The target is a DUF4440 domain-containing protein.

Target sequence: MLLLTISCSTSKKNSRENIASPLPSELYNTIASLDRAMFDAFNNRDFIVLQSFLSEELEFYHDLGGITNYSQNIEAFKKAFTSDRKLRRALVAGSMEVYPIKDFGAVQTGVHRFYVTEKGQQEKLSSEAKFVNLWQSRNGVWKITRIISYGHRENLE

Starting minibinder sequence: MANFSAEGVTEEDMRAFYEVYGPRFRRLLRKLRERGVEISEEEALRLVVAFARFYGQVVFEAYSDDEIAEELEEAARQ

In silico complex, binder last:
């Protein structure tokens, strides 16, 4: 009659560290949460919440449209939300980067896409652009002071 | 009364805009002509660029072709 012994493995240290997803920085997670909340508001046409993310010192630099200020952008969002054509913004997965700016806040870069839904039709991919946002933190409140939008493409299949 | 003007829109502005939005511009031009607006391709493109600058790209991308064409028609008839 043979007795079977159970061998315990003693080499366990490396697998969890090697398998774990990269841990994003605290700043990255903060900006990711702000981006999600802001564009959830945009996508749901929640103007009050959307406006709360924008600094009154906002300058929006568009490669095709030039520079617009806070008041112009506030009016643009109000007007856009009246259309029967709905616009949805989505961040391209894996495209976002975040870096601190000493004594100011953070710079966020990435790629995002805009989808449109015409009345009575299915949603379609409309455009893609690269962007840079400058987020300022004052007393724990984060607001965008600069938006740079560039590299626009409409021909998307 | 139109709230925007084509003043300061350059040929290079129009070329850059057309590179991205050419297909949509052609639909807008067709709608303008169907509405009875006599307009050259260049004049129409200049108005579309002016519209997008004044109202912002968010409005240009969010508005339907009919909504934009209505604003362009008003601007063209001034």
């Amino acid at each position: 009659m043979l007795l079977l012994t159970i061998s315990c493995s003693t080499s366990k240290k490396n697998s969890r560290e090697n398998i774990a997803s990269p841990l994003p920085s605290e700043l990255y997670n903060t900006i990711a949460s702000l981006d999600r909340a802001m564009f959830d508001a945009f996508n749901n046409r929640d103007f009050i919440v959307l406006q709360s993310f924008l600094s009154e010192e906002l300058e929006f630099y568009h490669d095709l449209g030039g520079i617009t200020n806070y008041s112009q952008n506030i009016e643009a969002f109000k007007k856009a939300f009246t259309s029967d054509r709905k616009l949805r913004r989505a961040l391209v997965a894996g495209s976002m980067e975040v870096y601190p700016i000493k004594d100011f806040g953070a710079v966020q870069t990435g790629v995002h896409r805009f989808y449109v839904t015409e009345k009575g039709q299915q949603e379609k991919l409309s455009s893609e652009a690269k962007f840079v946002n400058l987020w300022q933190s004052r007393n724990g409140v984060w607001k965008i002071t600069r938006i740079i939008s560039y590299g626009h493409r409409e021909n998307l299949e | 009364m139109a709230n925007f003007s084509a003043e300061g829109v350059t040929e290079e502005d129009m070329r850059a805009f057309y590179e991205v939005y050419g297909p949509r511009f052609r639909r807008l031009l067709r709608k303008l002509r169907e509405r009875g607006v006599e307009i050259s391709e260049e004049e129409a493109l200049r108005l579309v660029v002016a519209f997008a600058r004044f109202y912002g790209q968010v409005v240009f991308e969010a508005y339907s072709d009919d909504e934009i064409a209505e604003e362009l028609e008003e601007a063209a008839r001034q």

Every structure and binding change described here comes from a computational model that judges predicted interfaces, and none is measured.

Trial 1 applies Val59Ala to the binder and yields a predicted affinity about equal to that of the incumbent, the best design so far, which here is the starting one. Val59, in the binder's third helix, rests against target Ala76, whereas alanine only grazes it. Elsewhere, binder Gln57 gains a hydrogen bond to target Asp63 and binder Val58 meets target Phe60, but binder Tyr63 loses its backbone hydrogen bond to target Arg85, and binder Arg27 nears that like-charged residue. These shifts may roughly cancel, and valine stays.

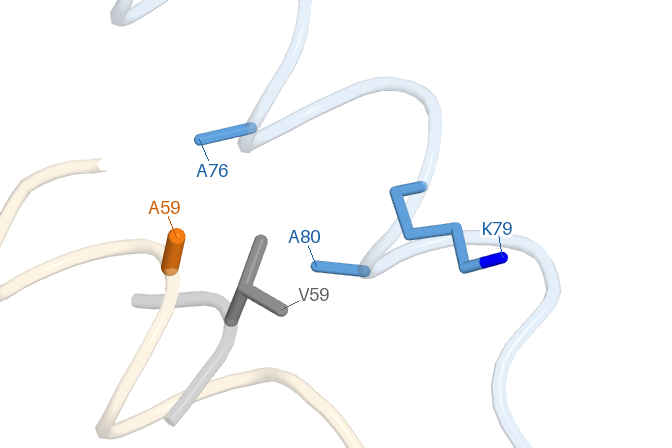
Val59Ala beside target Ala76, Lys79 and Ala80, with the old side chain in gray, the new one in orange and the target's residues in blue. Only one of the repeated predictions is pictured each time, with dashes for its possible hydrogen bonds; the text follows the consensus of the predictions, so the two can differ.

Trial 2 assesses Val20Tyr, and the variant is predicted to bind less strongly than the incumbent. Val20, in the binder's first helix, nestles against target Leu64, His152 and Arg153. With tyrosine there, the model cannot place the binder reliably. A large aromatic ring probably overfills a space suited to a compact side chain.

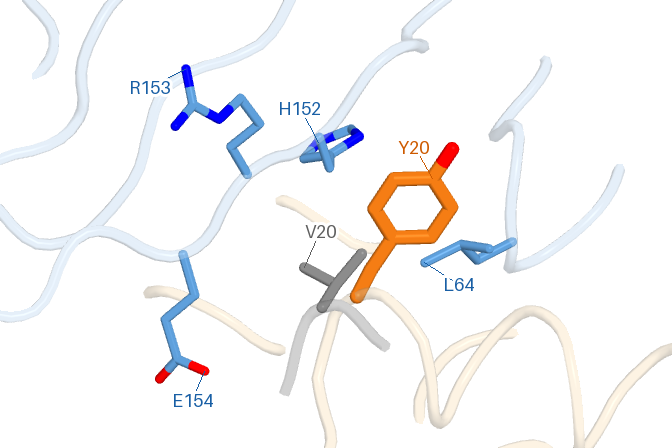
Val20Tyr with target Leu64, His152, Arg153 and Glu154.

In trial 3, Arg24Asn is classed by the model as strongly affinity-reducing. Arg24, also in the binder's first helix, lies close to target Arg85, so removing its positive charge might seem a relief. Yet the variant has no dependable bound structure. The nearby like charge does not explain this result.

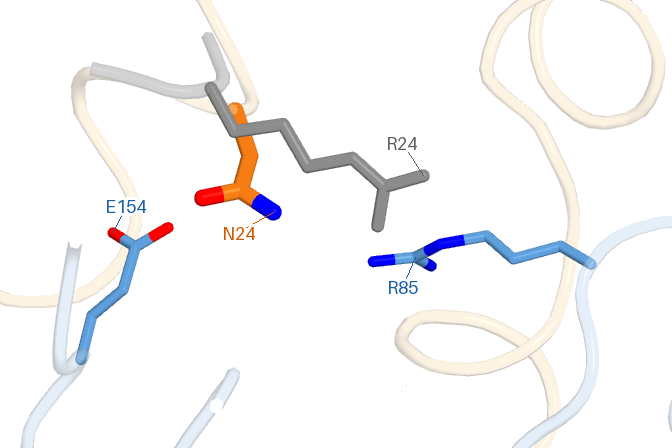
Arg24Asn with target Arg85 and Glu154.

When you put Tyr55Leu into the binder in trial 4, predicted affinity falls sharply. Tyr55, in the second helix, lies against target Lys79, and with leucine the binding arrangement becomes uncertain. An aromatic ring offers a broad face to lysine's long hydrocarbon stem, and a shorter, branched side chain may be a poor substitute.

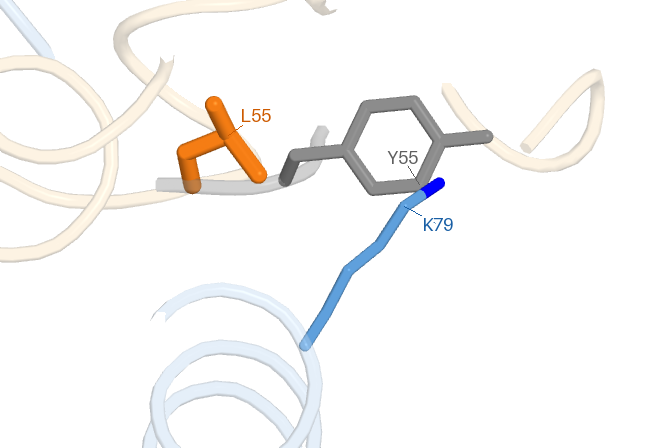
Tyr55Leu with target Lys79.

In terms of predicted binding, Tyr21Asn in trial 5 is a large step backward from the incumbent. Tyr21, in the binder's first helix, contacts target Leu64 and Glu154. The asparagine variant settles into no trustworthy position on the target. A small polar amide presumably cannot cover the hydrophobic leucine as the ring does.

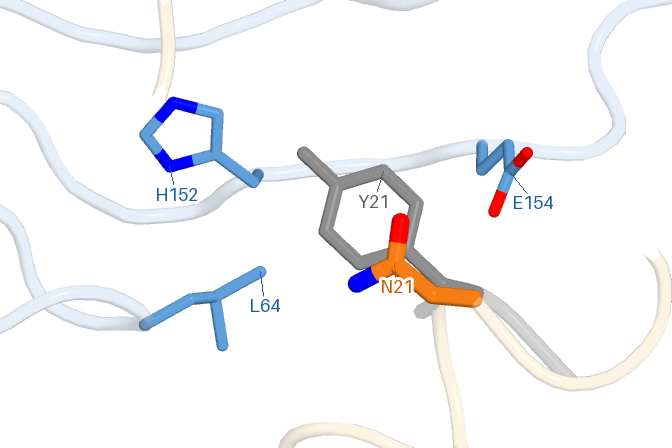
Tyr21Asn with target Leu64, His152 and Glu154.

By the model's reckoning, the Val59Pro variant of trial 6 is a far weaker binder than the incumbent. Valine's contact with target Ala76 gives way to a complex too uncertain to interpret. Since alanine is tolerated here, lost side-chain packing is an unlikely cause. Proline lacks the backbone NH used in helical hydrogen bonding, and it probably distorts the third helix.

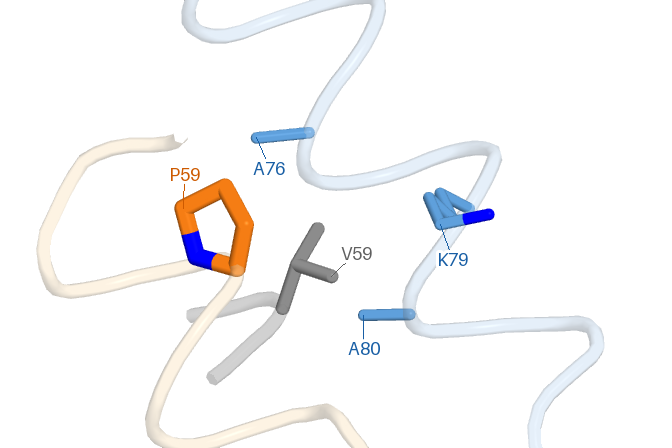
Val59Pro with target Ala76, Lys79 and Ala80.

Trial 7 applies Ala62Glu, which yields a much looser predicted binder. Ala62, in the binder's third helix, sits against target Ala80 and forms a backbone hydrogen bond with target Ser83. With glutamate, the model finds no convincing way to dock the binder. Where the chains approach this closely, a longer, charged side chain may be hard to accommodate.

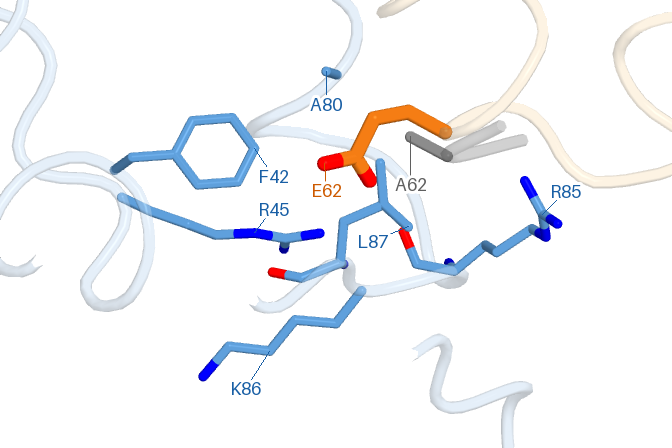
Ala62Glu with target Phe42, Arg45, Ala80, Arg85 and Leu87.

Trial 8 tests Phe60Trp, and the variant is expected to bind about as strongly as the incumbent. Phe60, in the binder's third helix, only brushes target Arg85, and tryptophan makes no lasting contact with the target. Binder Gln57 picks up hydrogen bonds to target Ser149 and His152, and binder Val58 reaches target Ala76, with no net benefit. The position seems peripheral enough to accept either ring, and phenylalanine stays.

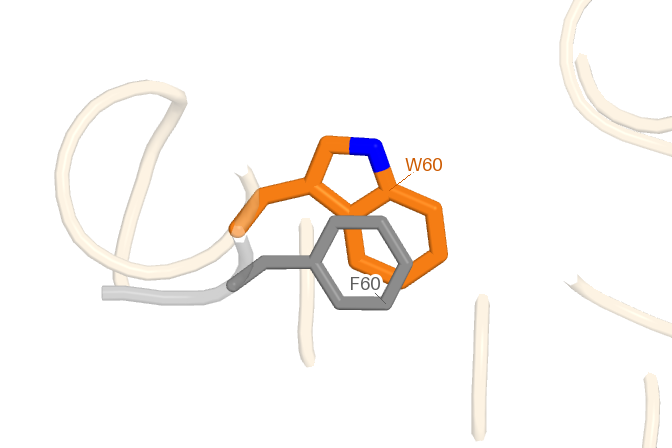
Phe60Trp, with no target residue close enough to be drawn.

In trial 9, the model classes Ala62Gln as affinity-reducing. Alanine's close fit against target Ala80 and its backbone bond to Ser83 again give way to an unreliable complex. Glutamine is about the size of glutamate but uncharged, and its predicted penalty is milder. Together, the two variants suggest that bulk is a problem here and that negative charge adds to it.

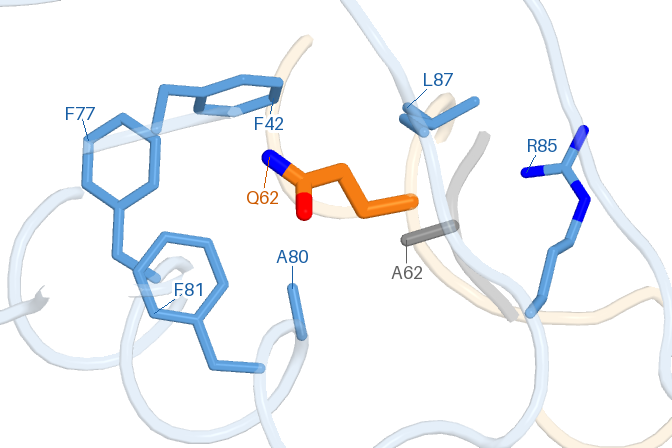
Ala62Gln with target Phe42, Phe77, Ala80, Phe81, Arg85 and Leu87.

When you put Arg24Ile into the binder in trial 10, computed affinity drops steeply. This change also removes the positive charge near target Arg85, and it too leaves the binder's placement in doubt. Neither a polar nor a hydrophobic replacement serves, for reasons the contacts do not reveal. Arginine may contribute through its length, its helix-forming tendency or the binder's overall charge balance.

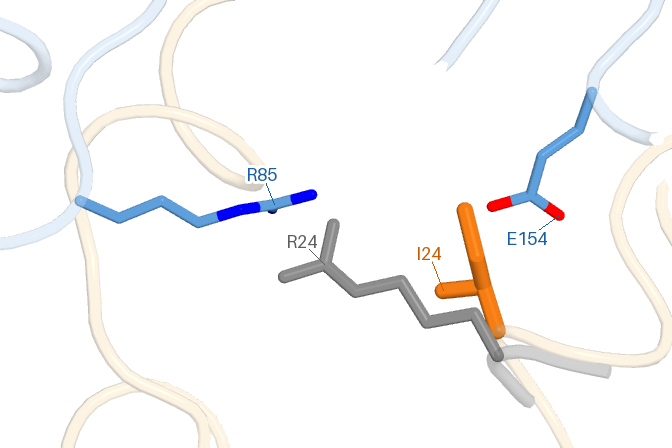
Arg24Ile laid onto the earlier design's pose, with target Arg85 and Glu154.

For predicted binding, Ala52Met in trial 11 is an improvement over the incumbent. Ala52, in the binder's second helix, has no consistent contact with the target, while methionine reaches target Leu64. Binder Gln57 also gains a hydrogen bond to target Asp63, although that bond appears in trial 1 without a net gain. The likelier explanation is that a long, flexible, nonpolar side chain buries more of the leucine. Met52 is carried forward in the new incumbent.

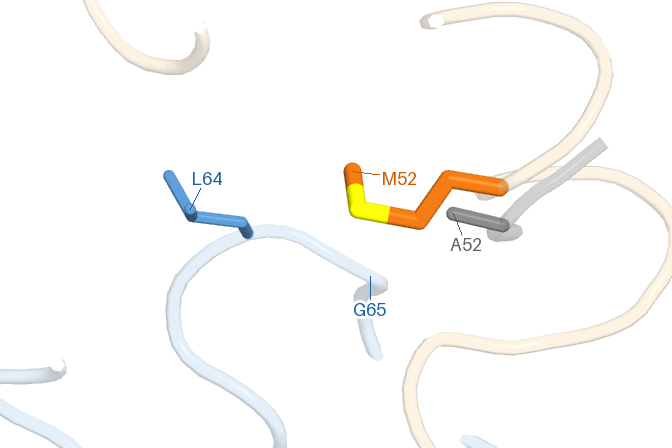
Ala52Met with target Leu64 and Gly65.

As the model sees it, the Phe17Lys variant of trial 12 is a much weaker binder than the incumbent. Phe17, in the binder's first helix, has only a glancing contact with target Leu64, and lysine forms a hydrogen bond to that residue's backbone. Binder Gln57 also comes against target Gly65. However, binder Met52 loses target Leu64, binder Val20 loses target His152, and the bond from binder Gln57 to target Asp63 disappears. Replacing the ring with a charge seems to unsettle the surrounding packing, at a cost the new hydrogen bond cannot repay.

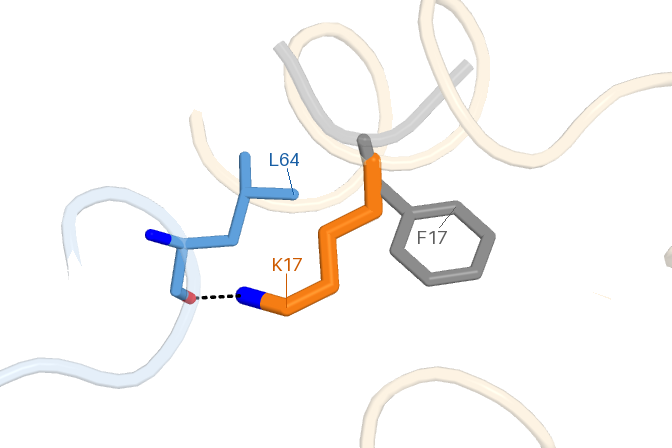
Phe17Lys with target Leu64.

Trial 13 applies Gln57Arg and yields a far looser binder in the prediction. In the incumbent, Gln57 of the third helix touches target His62 and Leu64, and hydrogen-bonds to Asp63 and to the backbones of Leu64 and Gly65. Arginine keeps the His62 contact but trades the others for packing and a hydrogen bond with target His152. Binder Val59 also loses a contact with target Lys79. The large, charged side chain may crowd this site and keep the helix from seating well.

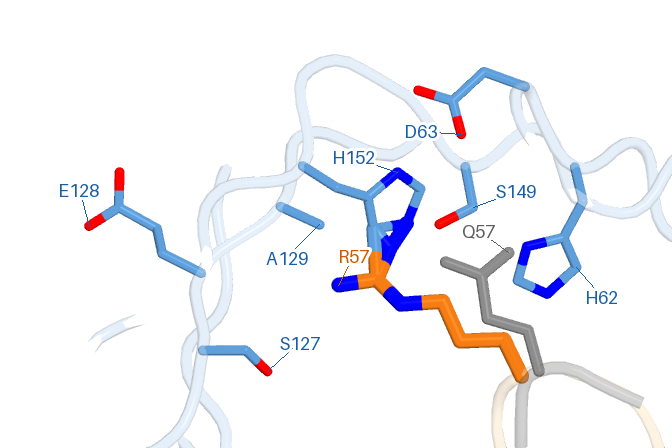
Gln57Arg with target His62, Asp63, Ser149 and His152.

Trial 14 assesses Tyr63Trp, and this variant is predicted to bind more strongly than the incumbent. Tyr63, in the loop after the binder's third helix, contacts target Lys79 and Ser83, hydrogen-bonds to Lys79 and makes a backbone bond with target Arg85. Tryptophan gives up Ser83 but keeps the Arg85 bond and the packing against Lys79, now hydrogen-bonding to the lysine's backbone. Binder Ala62 loses its backbone bond to target Ser83. Binder Glu67 loses a bond to the backbone of target Asp84, but also escapes that residue's like charge. The broader ring and the eased repulsion may both help. Trp63 joins Met52 in the incumbent.

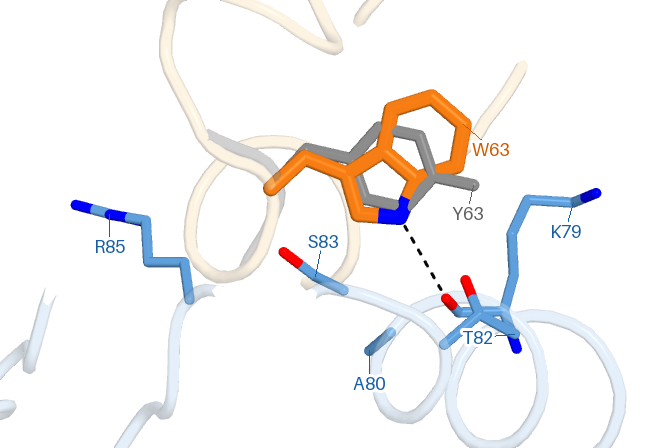
Tyr63Trp with target Lys79, Ala80, Thr82, Ser83 and Arg85.

In trial 15, the model classes Asn3Leu as essentially affinity-neutral. Position 3 lies in a loop at the start of the binder, and neither side chain engages the target in any sustained way. Added hydrophobic surface presumably offers little when it has nothing to meet, and Asn3 remains.

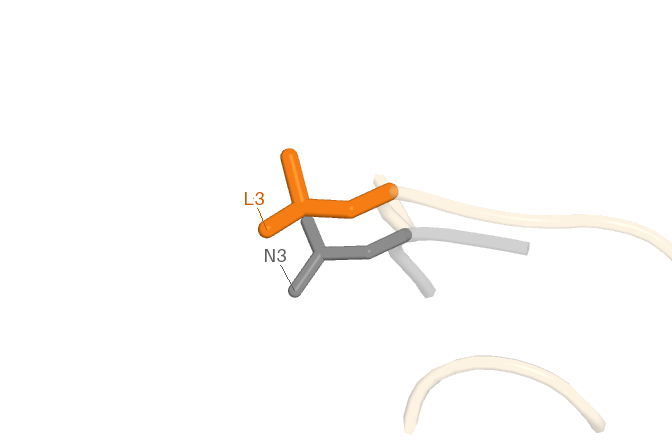
Asn3Leu, with no target residue near enough to be shown.

When you put Met52Glu into the binder in trial 16, predicted affinity falls a long way. Methionine lies against target Leu64, whereas glutamate merely skims Leu64 and Gly65. Binder Gln57 gains a hydrogen bond to target His62 but loses those to the backbones of Leu64 and Gly65. Read alongside alanine and methionine, this suggests that the position rewards reach only with nonpolar chemistry, since a carboxylate is costly to strip of water beside a leucine.

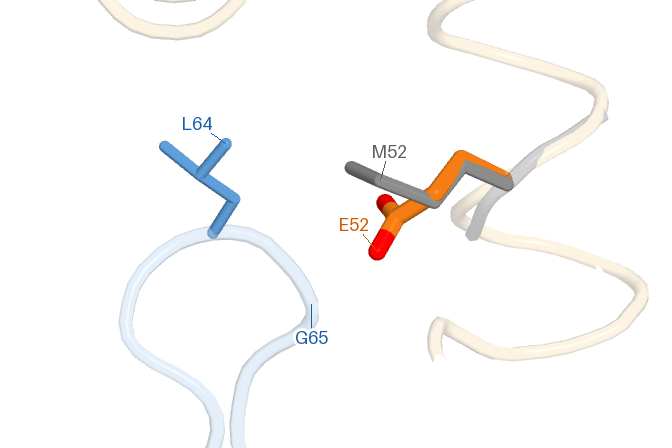
Met52Glu with target Leu64 and Gly65.

In terms of modelled binding, Gln57Ala in trial 17 is an improvement over the incumbent. Alanine keeps only the contact with target His62, giving up glutamine's packing against Leu64 and its hydrogen bonds to Asp63, Leu64 and Gly65. Meanwhile, neighbouring binder Val58 gains contacts with target Phe42, Ala76 and Ala80. A small side chain probably lets the helix settle into better hydrophobic packing, which also fits the large loss with arginine. Glutamine's hydrogen bonds may do little more than replace those it would make with water. Ala57 is kept.

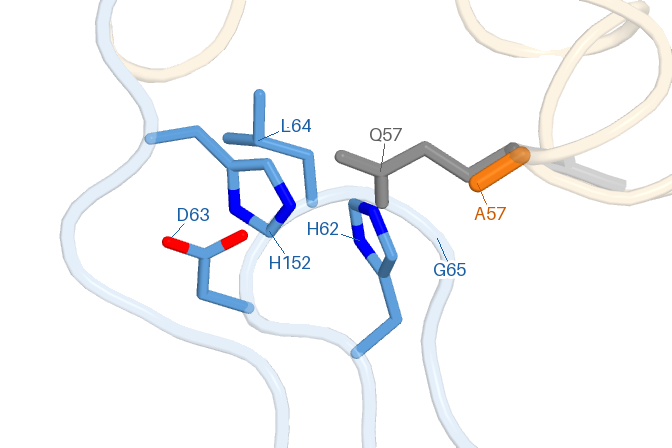
Gln57Ala with target His62, Asp63, Leu64, Gly65 and His152.

The best design overall combines Ala52Met, Gln57Ala and Tyr63Trp. It is predicted to bind far better than the starting design, and the model is confident of its interface.

Final sequence: MANFSAEGVTEEDMRAFYEVYGPRFRRLLRKLRERGVEISEEEALRLVVAFMRFYGAVVFEAWSDDEIAEELEEAARQ

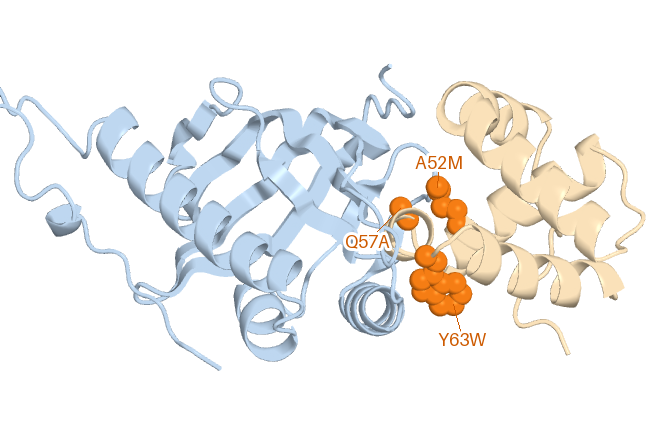
The final complex, with the target in pale blue, the binder in pale orange and the side chains that differ from the start as orange spheres.

Against this target, the predictions favor nonpolar cover for the loop around Leu64. The binder supplies it with a compact Val20, an aromatic Tyr21 and a long, flexible Met52, apparently supported by Phe17. They also favor aromatic rings beside target Lys79, with tyrosine at binder position 55 and tryptophan at 63.

Along the binder's third helix, the predictions favor alanine at 57, against target His62, and at 62, against target Ala80 and Leu87. Between them, Val58 meets target Phe42, Ala76, Phe77 and Ala80, and position 59 accepts valine or alanine. Polar contacts complete the modelled interface: binder residues 61 to 63 make backbone hydrogen bonds with target Arg85, binder Glu61 bonds to target Ser126 and Ser127, and binder Glu67 bonds to target Ser83. Arg24 is best retained despite the like charge nearby, while the changes tried at 3 and 60 make little difference.

The predictions disfavor extra bulk at binder positions 20, 57 and 62, charge at 17 and 52, loss of the ring at 21 or 55, and proline at 59. On the whole, they favor a close fit and nonpolar packing over additional hydrogen bonds.